# Tuning an antibody Fv against ribosomal protein bS16

The target is bS16, a protein of the bacterial small ribosomal subunit. The site in question takes in an exposed strand, the loop leading into it, and the helices alongside.

Target sequence: MAVKIRLKRMGQKKKPFYRVVVADSRSPRNGKFIEEIGTYNPISNPKEFRVDNEKAKQWIQNGAKPTSIVEKLFKDNDVLA

Starting Fv: VH: QVQLVQSGAEVKKPGSSVKVSCKASGGSIFFNGFSWVRQAPGQGLEWMGWIDAPLGQTNYAQKFQGRVIITADESSNTAYMELNSLKSEDTAVYYCAKLPGIVTFLSHGTPRISSEIWGQGTMVTVSS VL: DIVLTQTPLSLPVSLGDQASISCRSSQSLLDSDGNNNLHWYLQKPGQSPKLLIYKASNRYSGVPDRFSGSGSGTDFTLKISRVEAEDLGVYFCSQYNDYPTMTFGAGTKLELK

Predicted complex (target, then binder):
Amino acid sequence: MAVKIRLKRMGQKKKPFYRVVVADSRSPRNGKFIEEIGTYNPISNPKEFRVDNEKAKQWIQNGAKPTSIVEKLFKDNDVLA
Amino acid sequence: QVQLVQSGAEVKKPGSSVKVSCKASGGSIFFNGFSWVRQAPGQGLEWMGWIDAPLGQTNYAQKFQGRVIITADESSNTAYMELNSLKSEDTAVYYCAKLPGIVTFLSHGTPRISSEIWGQGTMVTVSS
Amino acid sequence: DIVLTQTPLSLPVSLGDQASISCRSSQSLLDSDGNNNLHWYLQKPGQSPKLLIYKASNRYSGVPDRFSGSGSGTDFTLKISRVEAEDLGVYFCSQYNDYPTMTFGAGTKLELK
């Protein structure tokens, strides 16, 4: 079964905070996950994106598929370079 | 380097609407959030709202809630701001900006920093 | 909303002068991480605003060291140690402490006597 790398929303209303997680594609977006590999804080200034790029590369090499949002985050921030 | 290029000046009548575009060139910057800020002639800066395009999240200043619509179109690499029910006090220069910036901390490697970038501004004049 | 009050609104100077601009916030801008979320921008005539100082005292990339920011809580100051011609324009303080809302001060015009 496909494994995804996706954002899991945390925090309060109007104070979003996201975890970058590896999860089974059948799991709900805010549900159970296999591993957390990063965080995204869109409300800090500057915004903060933290990621274990070695783990991200390993999961993708092992067939995990980033969602389109995560794929753009990785590309725009040279995560997989 | 990425640049933000806005649509041209517009003259509008009271009660009408305006839609200002903000196109990124020199690379894809779709992820980074966009703010819209306006400046009436001889006056200060006024934040209107923000969109985090990949997440689809928008937030609007209370003053503009119900009148402003901020959107982004990934296929054209363009953000938009639409302001409805225009009044003469809406005469201003409208700026889009990659605001705030983003810092990316990698577990292995040098942090990545995305600079704050502002568009050139679009003059919108509302007169009868 | 958080209101930012700048003083003075106009600051005539000679080149080489020191300049000092004040920004007062209606609420504390000190967050739980110990950061003061007060920022300074310069807008030159005919140009968009440019960030100078973020989080009260940090110079943005490429900003000369003659610019310095200080203050905490509700009272903040931008200083220019030796004004140069390229520093003329309108200075704005801004806050981003009440995410997602951002507000600006009314501006201070730095101009030649």
């Amino acid at each position: 079964m496909a494994v995804k790398i996706r954002l899991k929303r945390m925090g309060q209303k109007k104070k979003p905070f996201y975890r970058v997680v590896v999860a089974d594609s059948r799991s709900p977006r805010n549900g159970k996950f296999i591993e957390e590999i990063g965080t995204y804080n869109p409300i800090s200034n500057p915004k903060e994106f933290r990621v274990d790029n070695e783990k991200a590369k390993q999961w993708i090499q092992n067939g995990a598929k980033p969602t389109s949002i995560v794929e753009k985050l990785f590309k725009d921030n040279d995560v997989l370079a | 380097q990425v640049q933000l290029v806005q649509s041209g000046a517009e003259v509008k009548k009271p009660g009408s609407s305006v839609k200002v575009s903000c196109k990124a060139s020199g690379g894809s910057i779709f992820f980074n959030g966009f703010s819209w800020v306006r400046q009436a002639p001889g006056q200060g800066l006024e934040w209107m709202g923000w969109i985090d395009a990949p997440l689809g999240q928008t937030n609007y200043a209370q003053k503009f809630q119900g009148r402003v619509i901020i959107t982004a179109d990934e296929s054209s690499n363009t953000a938009y701001m639409e302001l409805n029910s225009l009044k003469s006090e809406d005469t201003a220069v409208y700026y889009c900006a990659k605001l705030p910036g983003i810092v990316t901390f990698l577990s292995h490697g040098t942090p990545r920093i995305s600079s704050e970038i502002w568009g050139q501004g679009t003059m919108v004049t509302v007169s009868s | 909303d958080i209101v930012l009050t700048q003083t003075p609104l106009s600051l005539p100077v000679s080149l080489g002068d020191q300049a000092s601009i004040s920004c007062r916030s209606s609420q504390s801008l000190l967050d739980s991480d110990g950061n003061n979320n007060l920022h300074w921008y310069l807008q030159k005539p005919g140009q968009s605003p440019k960030l100078l100082i973020y989080k009260a005292s940090n110079r943005y990339s490429g900003v000369p060291d003659r610019f310095s920011g200080s203050g905490s809580g509700t009272d903040f100051t931008l200083k220019i140690s030796r004004v140069e011609a390229e520093d003329l324009g309108v200075y704005f303080c801004s806050q981003y402490n009440d995410y997602p809302t951002m507000t600006f001060g009314a501006g201070t015009k730095l101009e030649l006597k």

The structures here are computed, and each swap's effect is inferred from how a prediction rates the interface, so nothing is measured. HC and LC mark the binder's heavy and light chains, each numbered sequentially rather than by an antibody scheme.

At the start, CDR-H3 runs along the target strand, making backbone hydrogen bonds to Lys47, Phe49 and Val51. CDR-H1 lies against the target helix carrying Lys72, Leu73 and Asp76. CDR-H2 reaches target Tyr18, Tyr40 and Lys47, while the LC meets the target loop at Ile43 and Asn45. Each variant is built on the current lead and compared with it.

## LC K55S

This CDR-L2 swap makes predicted binding much weaker. LC Lys55 only grazes target Asn45, yet with serine the Fv cannot be placed reliably on the target. So faint a contact does not explain so large a loss.

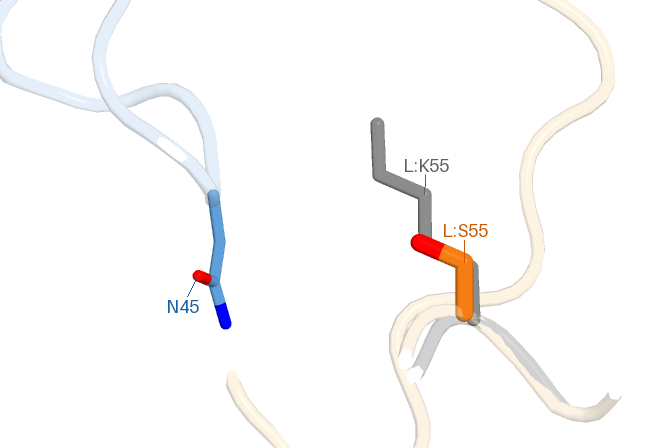
LC K55S overlaid on the earlier pose, with the old side chain in gray, the new one in orange and target Asn45 in blue. Each close-up shows one of several predicted models, with close polar atoms joined by dashes; the description keeps to bonds found in a majority of the models.

## HC I102P and HC H108Y

With these two CDR-H3 swaps, predicted binding is far weaker. In the lead, HC Ile102 rests against target Lys47, and HC His108 touches target Glu54 while its backbone hydrogen bonds to Asn53. The variant has no dependable binding mode. Proline could distort the stretch that pairs with the target strand, but its effect cannot be separated from the tyrosine's.

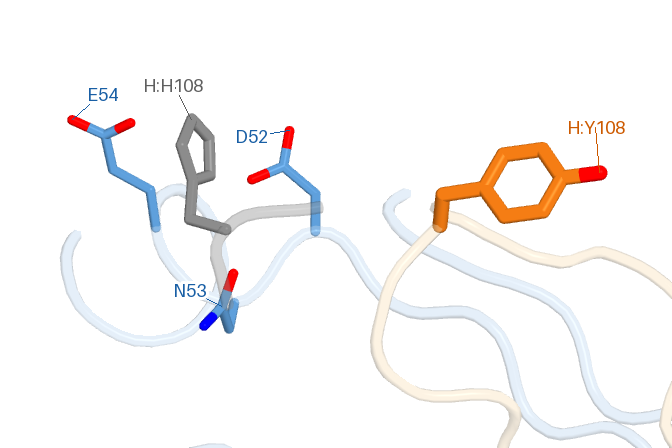
HC H108Y overlaid on the earlier pose, beside target Asp52, Asn53 and Glu54.

## HC L55E and HC F105W

Predicted binding weakens sharply for this pair. HC Leu55 had covered target Tyr18 and Tyr40, and HC Phe105 had lain against Glu48 and Arg50 while pairing with the target backbone. The new complex is too uncertain to read. A charge may be costly to bury against those tyrosines, or the larger indole may fit poorly along the strand.

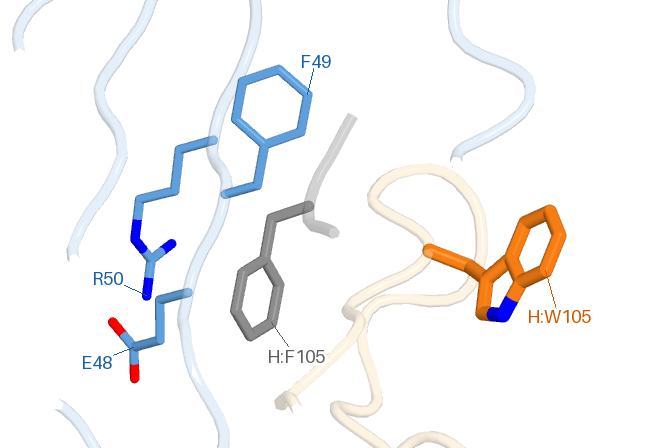
HC F105W superimposed on the earlier pose, with target Glu48, Phe49 and Arg50.

## HC F31W and HC I102E

The result is much weaker predicted binding, and the starting design remains the lead. There, HC Phe31 sits against target Leu73 and Asp76, and HC Ile102 against Lys47. Glutamate near a lysine looks attractive, but no trustworthy arrangement emerges to support a salt bridge. Extra bulk at the helix or the loss of a nonpolar contact could be responsible.

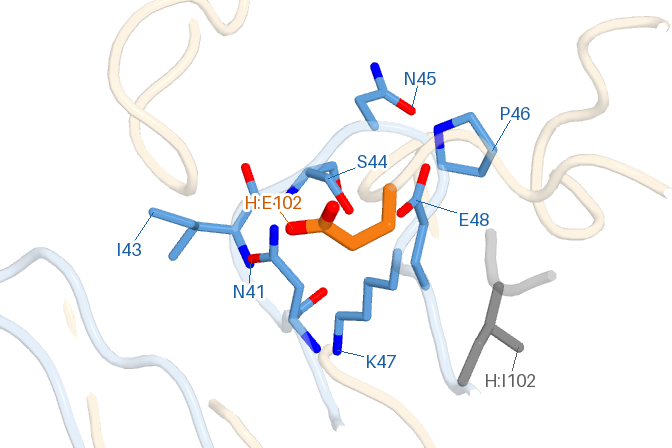
HC I102E placed on the earlier pose, near target Asn45, Pro46, Lys47 and Glu48.

## HC F31T and HC G33S

Together, these CDR-H1 swaps give much stronger predicted binding, and both carry forward. HC Thr31 keeps the contact with target Asp76 but gives up Leu73. Where HC Gly33 hardly reached target Lys47, serine hydrogen bonds to it. The new bond and the smaller residue at the helix may both help, though neither is tested alone.

In the new lead, CDR-H3 also sits one residue out of its old register. HC Ile102 now pairs with the backbone of target Lys47 and Phe49, and HC Thr104 with Phe49 and Val51, taking over from HC Val103 and Phe105.

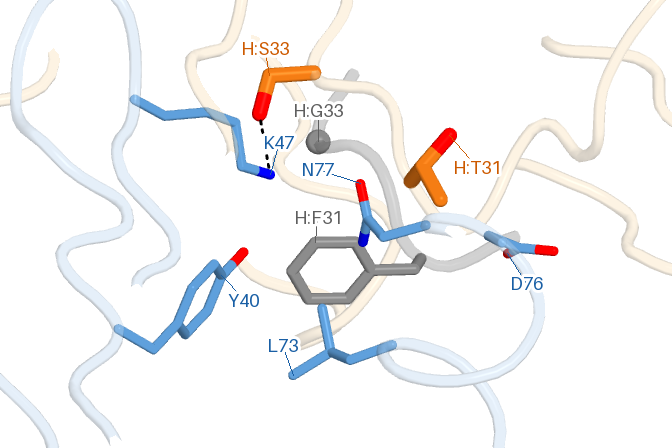
HC F31T and HC G33S, with target Tyr40, Lys47, Leu73 and Asp76.

## HC F30L and LC K55W

This variant is predicted to bind more weakly than the current lead. HC Phe30 lay against target Lys72, which leucine only brushes. LC Trp55 keeps the lysine's hydrogen bond to the target Asn45 backbone and its contact with Pro46, and leans on Asn45 too.

Elsewhere, HC Trp50 and Gln57 gain contacts with target Pro42 and Pro16, but LC His39 loses a hydrogen bond to target Asn45, and LC Asp33 comes close to target Glu48. That repulsion, the lost bond and poorer cover of Lys72 plausibly outweigh the gains.

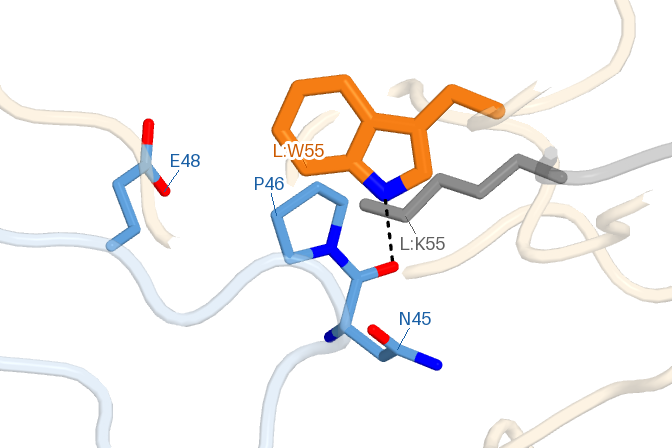
LC K55W beside target Asn45, Pro46 and Glu48.

## HC D52W

On its own, this CDR-H2 swap leaves predicted binding far weaker. HC Asp52 forms a salt bridge with target Lys47, and the tryptophan variant finds no convincing fit. A small acid probably suits this spot, since the indole both removes the charge partner and needs much more room.

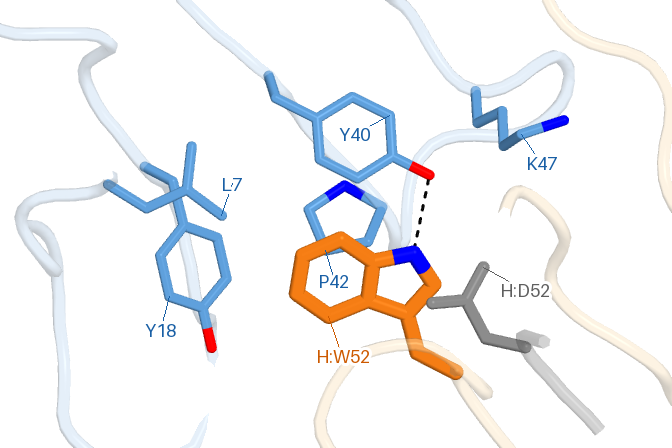
HC D52W among target Tyr18, Tyr40, Pro42 and Lys47.

## HC T104G

Glycine here weakens predicted binding greatly. HC Thr104 pairs with the backbone of target Phe49 and Val51 and touches Arg50, whereas the variant's placement is uncertain. Glycine can make the same backbone bonds in principle, so the likely loss is threonine's preference for an extended strand, along with its side-chain contact.

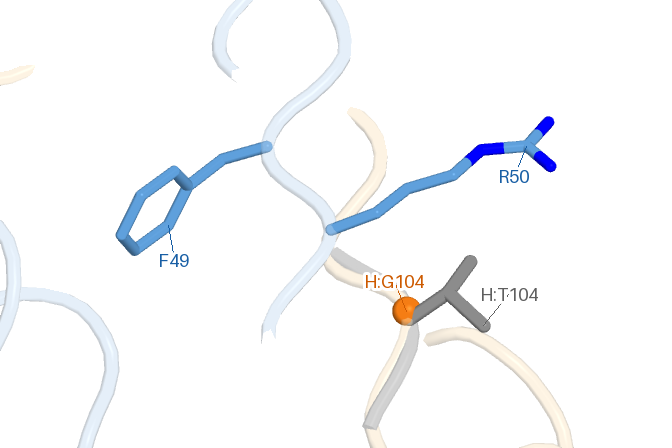
HC T104G next to target Phe49 and Arg50.

## HC F30Q and HC I102N

Predicted binding is much weaker with these two amides. They replace HC Phe30, which covers target Lys72, and HC Ile102, which touches target Pro46 and pairs with the strand. No reliable complex is available to inspect. Both swaps remove nonpolar surface, and asparagine favors strands less than isoleucine does, so either could contribute.

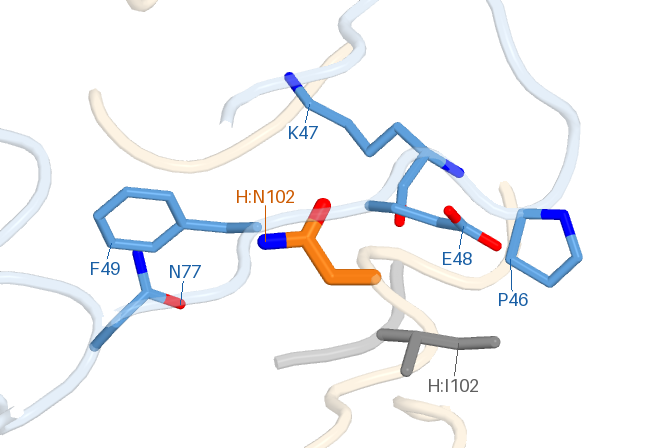
HC I102N overlaid on the earlier pose, with target Pro46, Lys47 and Phe49.

## HC P100M and LC Y99T

Predicted binding is essentially unchanged, and neither swap is kept. HC Met100 reproduces proline's contact with target Pro46 and its backbone bond to Lys47. LC Thr99 gives up the tyrosine's contacts with target Lys15 and Ile43.

The hydrogen bonds from HC Ser33 to target Lys47 and from LC His39 to target Asn45 also go, while LC Lys55 gains a salt bridge to target Glu48. These changes may roughly cancel.

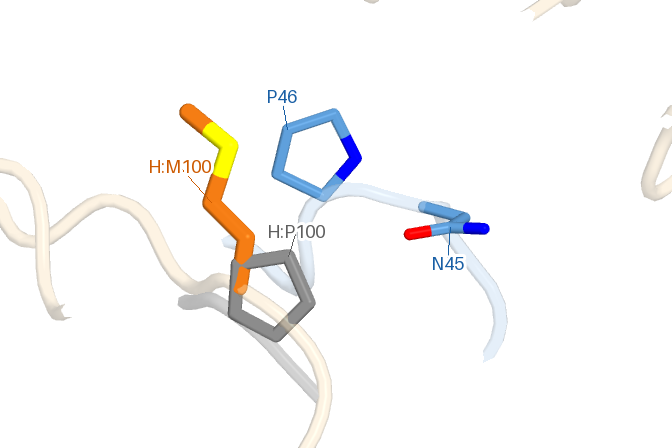
HC P100M beside target Asn45 and Pro46.

## HC S33E and HC T104Q

This combination gives far weaker predicted binding. In the lead, HC Ser33 hydrogen bonds to target Lys47, and HC Thr104 pairs with the strand beside target Arg50. The variant cannot be docked with confidence. Glutamate may be too long for serine's place despite its complementary charge, and glutamine, like glycine, lacks threonine's beta branch.

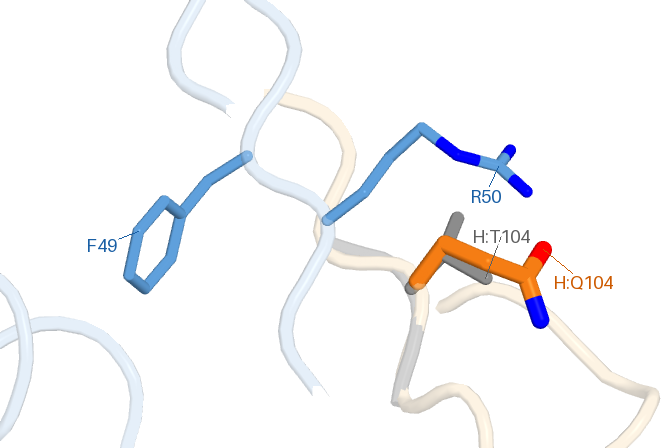
HC T104Q with target Phe49 and Arg50.

## LC Y96N

This CDR-L3 swap makes predicted binding much stronger, and the variant becomes the current lead. LC Tyr96 simply rested against target Asn45, whereas asparagine hydrogen bonds to it. LC Tyr99 now touches that residue as well, and HC Gln57 reaches target Pro16, although LC His39 loses its bond to Asn45. A short amide, able to donate and accept hydrogen bonds, seems to match this polar loop better than a ring.

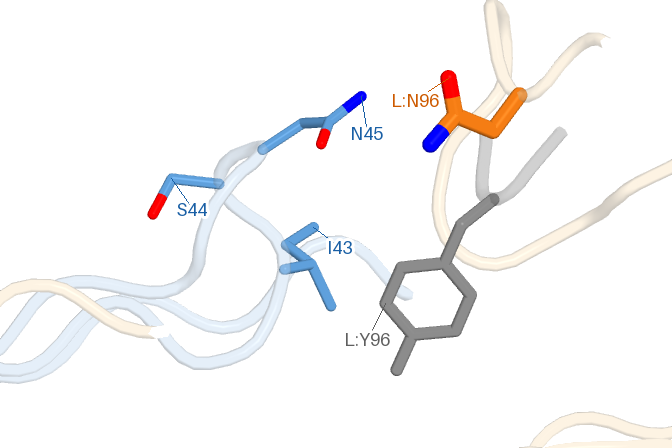
LC Y96N facing target Ile43, Ser44 and Asn45.

## LC N96F

Putting phenylalanine at the same position weakens predicted binding, so asparagine stays. The ring spreads over target Ile43, Ser44 and Asn45, and new contacts appear elsewhere, including LC Tyr54 with target Pro46. However, the asparagine's hydrogen bond is gone, and LC Tyr99 loses touch with target Asn45. With both aromatics trailing asparagine, the polar bond appears to matter more than broader contact.

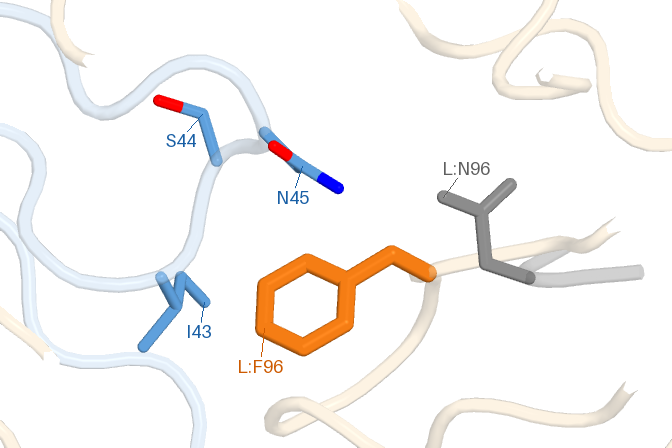
LC N96F facing target Ile43, Ser44 and Asn45.

## HC L106P

Much weaker predicted binding follows from this swap. HC Leu106 lies against target Arg50, Val51 and Asp52 and pairs with the Val51 backbone. Proline keeps only the Asp52 contact. It has no backbone NH and restricts the chain's shape, which probably unzips this end of the strand pairing.

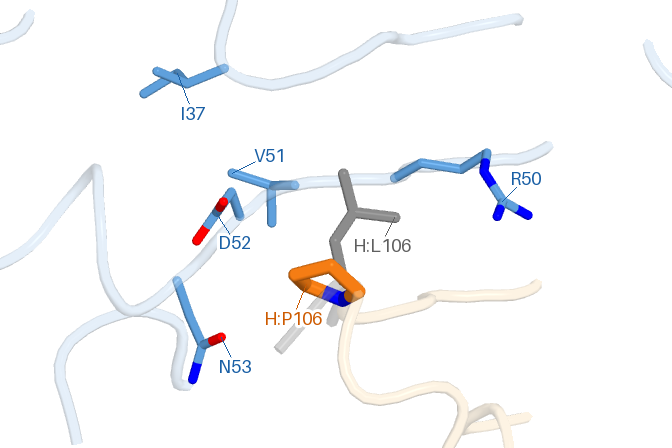
HC L106P near target Arg50, Val51 and Asp52.

## HC S28T and HC Q57L

Predicted binding is stronger with this pair, and both swaps are kept. HC Thr28 still touches target Asp76 but loses serine's hydrogen bond to it. HC Leu57 retains glutamine's contact with target Pro16 and adds Pro42. A nonpolar side chain against these proline rings is a plausible source of the gain, though no variant isolates it.

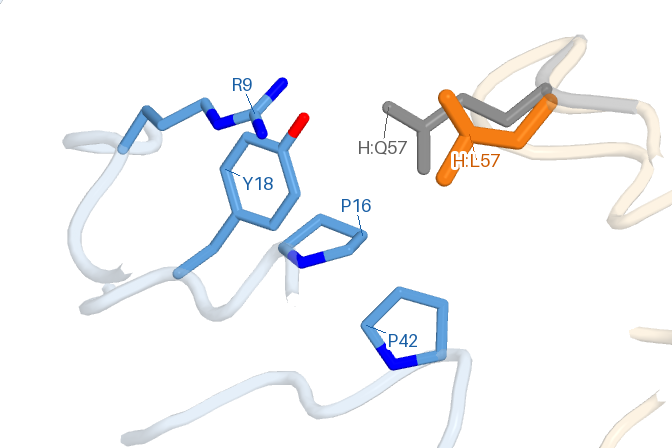
HC Q57L with target Pro16, Tyr18 and Pro42.

## What the predictions favor against bS16

The best design carries HC S28T, F31T, G33S and Q57L with LC Y96N, and its predicted binding is much stronger than that of the starting Fv.

Final Fv: VH: QVQLVQSGAEVKKPGSSVKVSCKASGGTIFTNSFSWVRQAPGQGLEWMGWIDAPLGLTNYAQKFQGRVIITADESSNTAYMELNSLKSEDTAVYYCAKLPGIVTFLSHGTPRISSEIWGQGTMVTVSS VL: DIVLTQTPLSLPVSLGDQASISCRSSQSLLDSDGNNNLHWYLQKPGQSPKLLIYKASNRYSGVPDRFSGSGSGTDFTLKISRVEAEDLGVYFCSQNNDYPTMTFGAGTKLELK

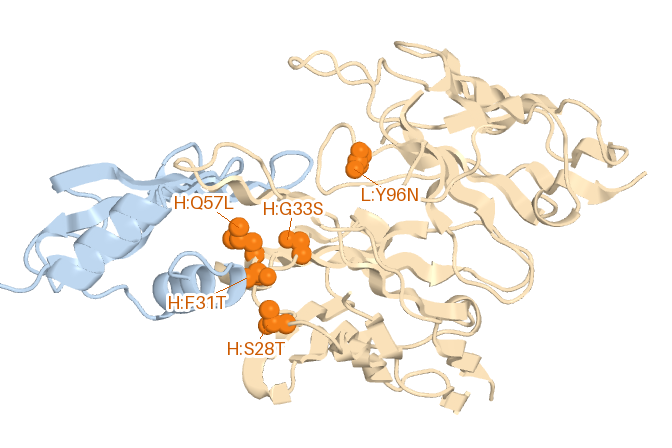
The final complex, with the target in pale blue, the binder in pale orange and side chains that differ from the start as orange spheres.

The confidently modelled final interface centers on strand pairing between HC Ile102, Thr104 and Leu106 and target Lys47, Phe49 and Val51. The predictions favor keeping these strand-compatible residues. Glycine at HC 104 and proline at HC 106 are each very costly alone, while the evidence at HC 102 comes only from paired swaps.

Around target Lys47, they favor compact polar partners, namely the acid of HC Asp52 and the hydroxyl of HC Ser33, with HC Thr31 nearby. At target Asn45, they favor hydrogen bonding from LC Asn96 and Lys55. Nonpolar side chains appear to suit the flanks, with HC Phe30 against target Lys72 and Leu73, and HC Leu55 and Leu57 over target Pro16, Tyr18, Tyr40 and Pro42, although those positions were only changed in pairs.

Beyond protecting the strand, the predictions argue against tryptophan at HC 52, serine at LC 55 and an aromatic ring at LC 96, even when that ring touches more of the target.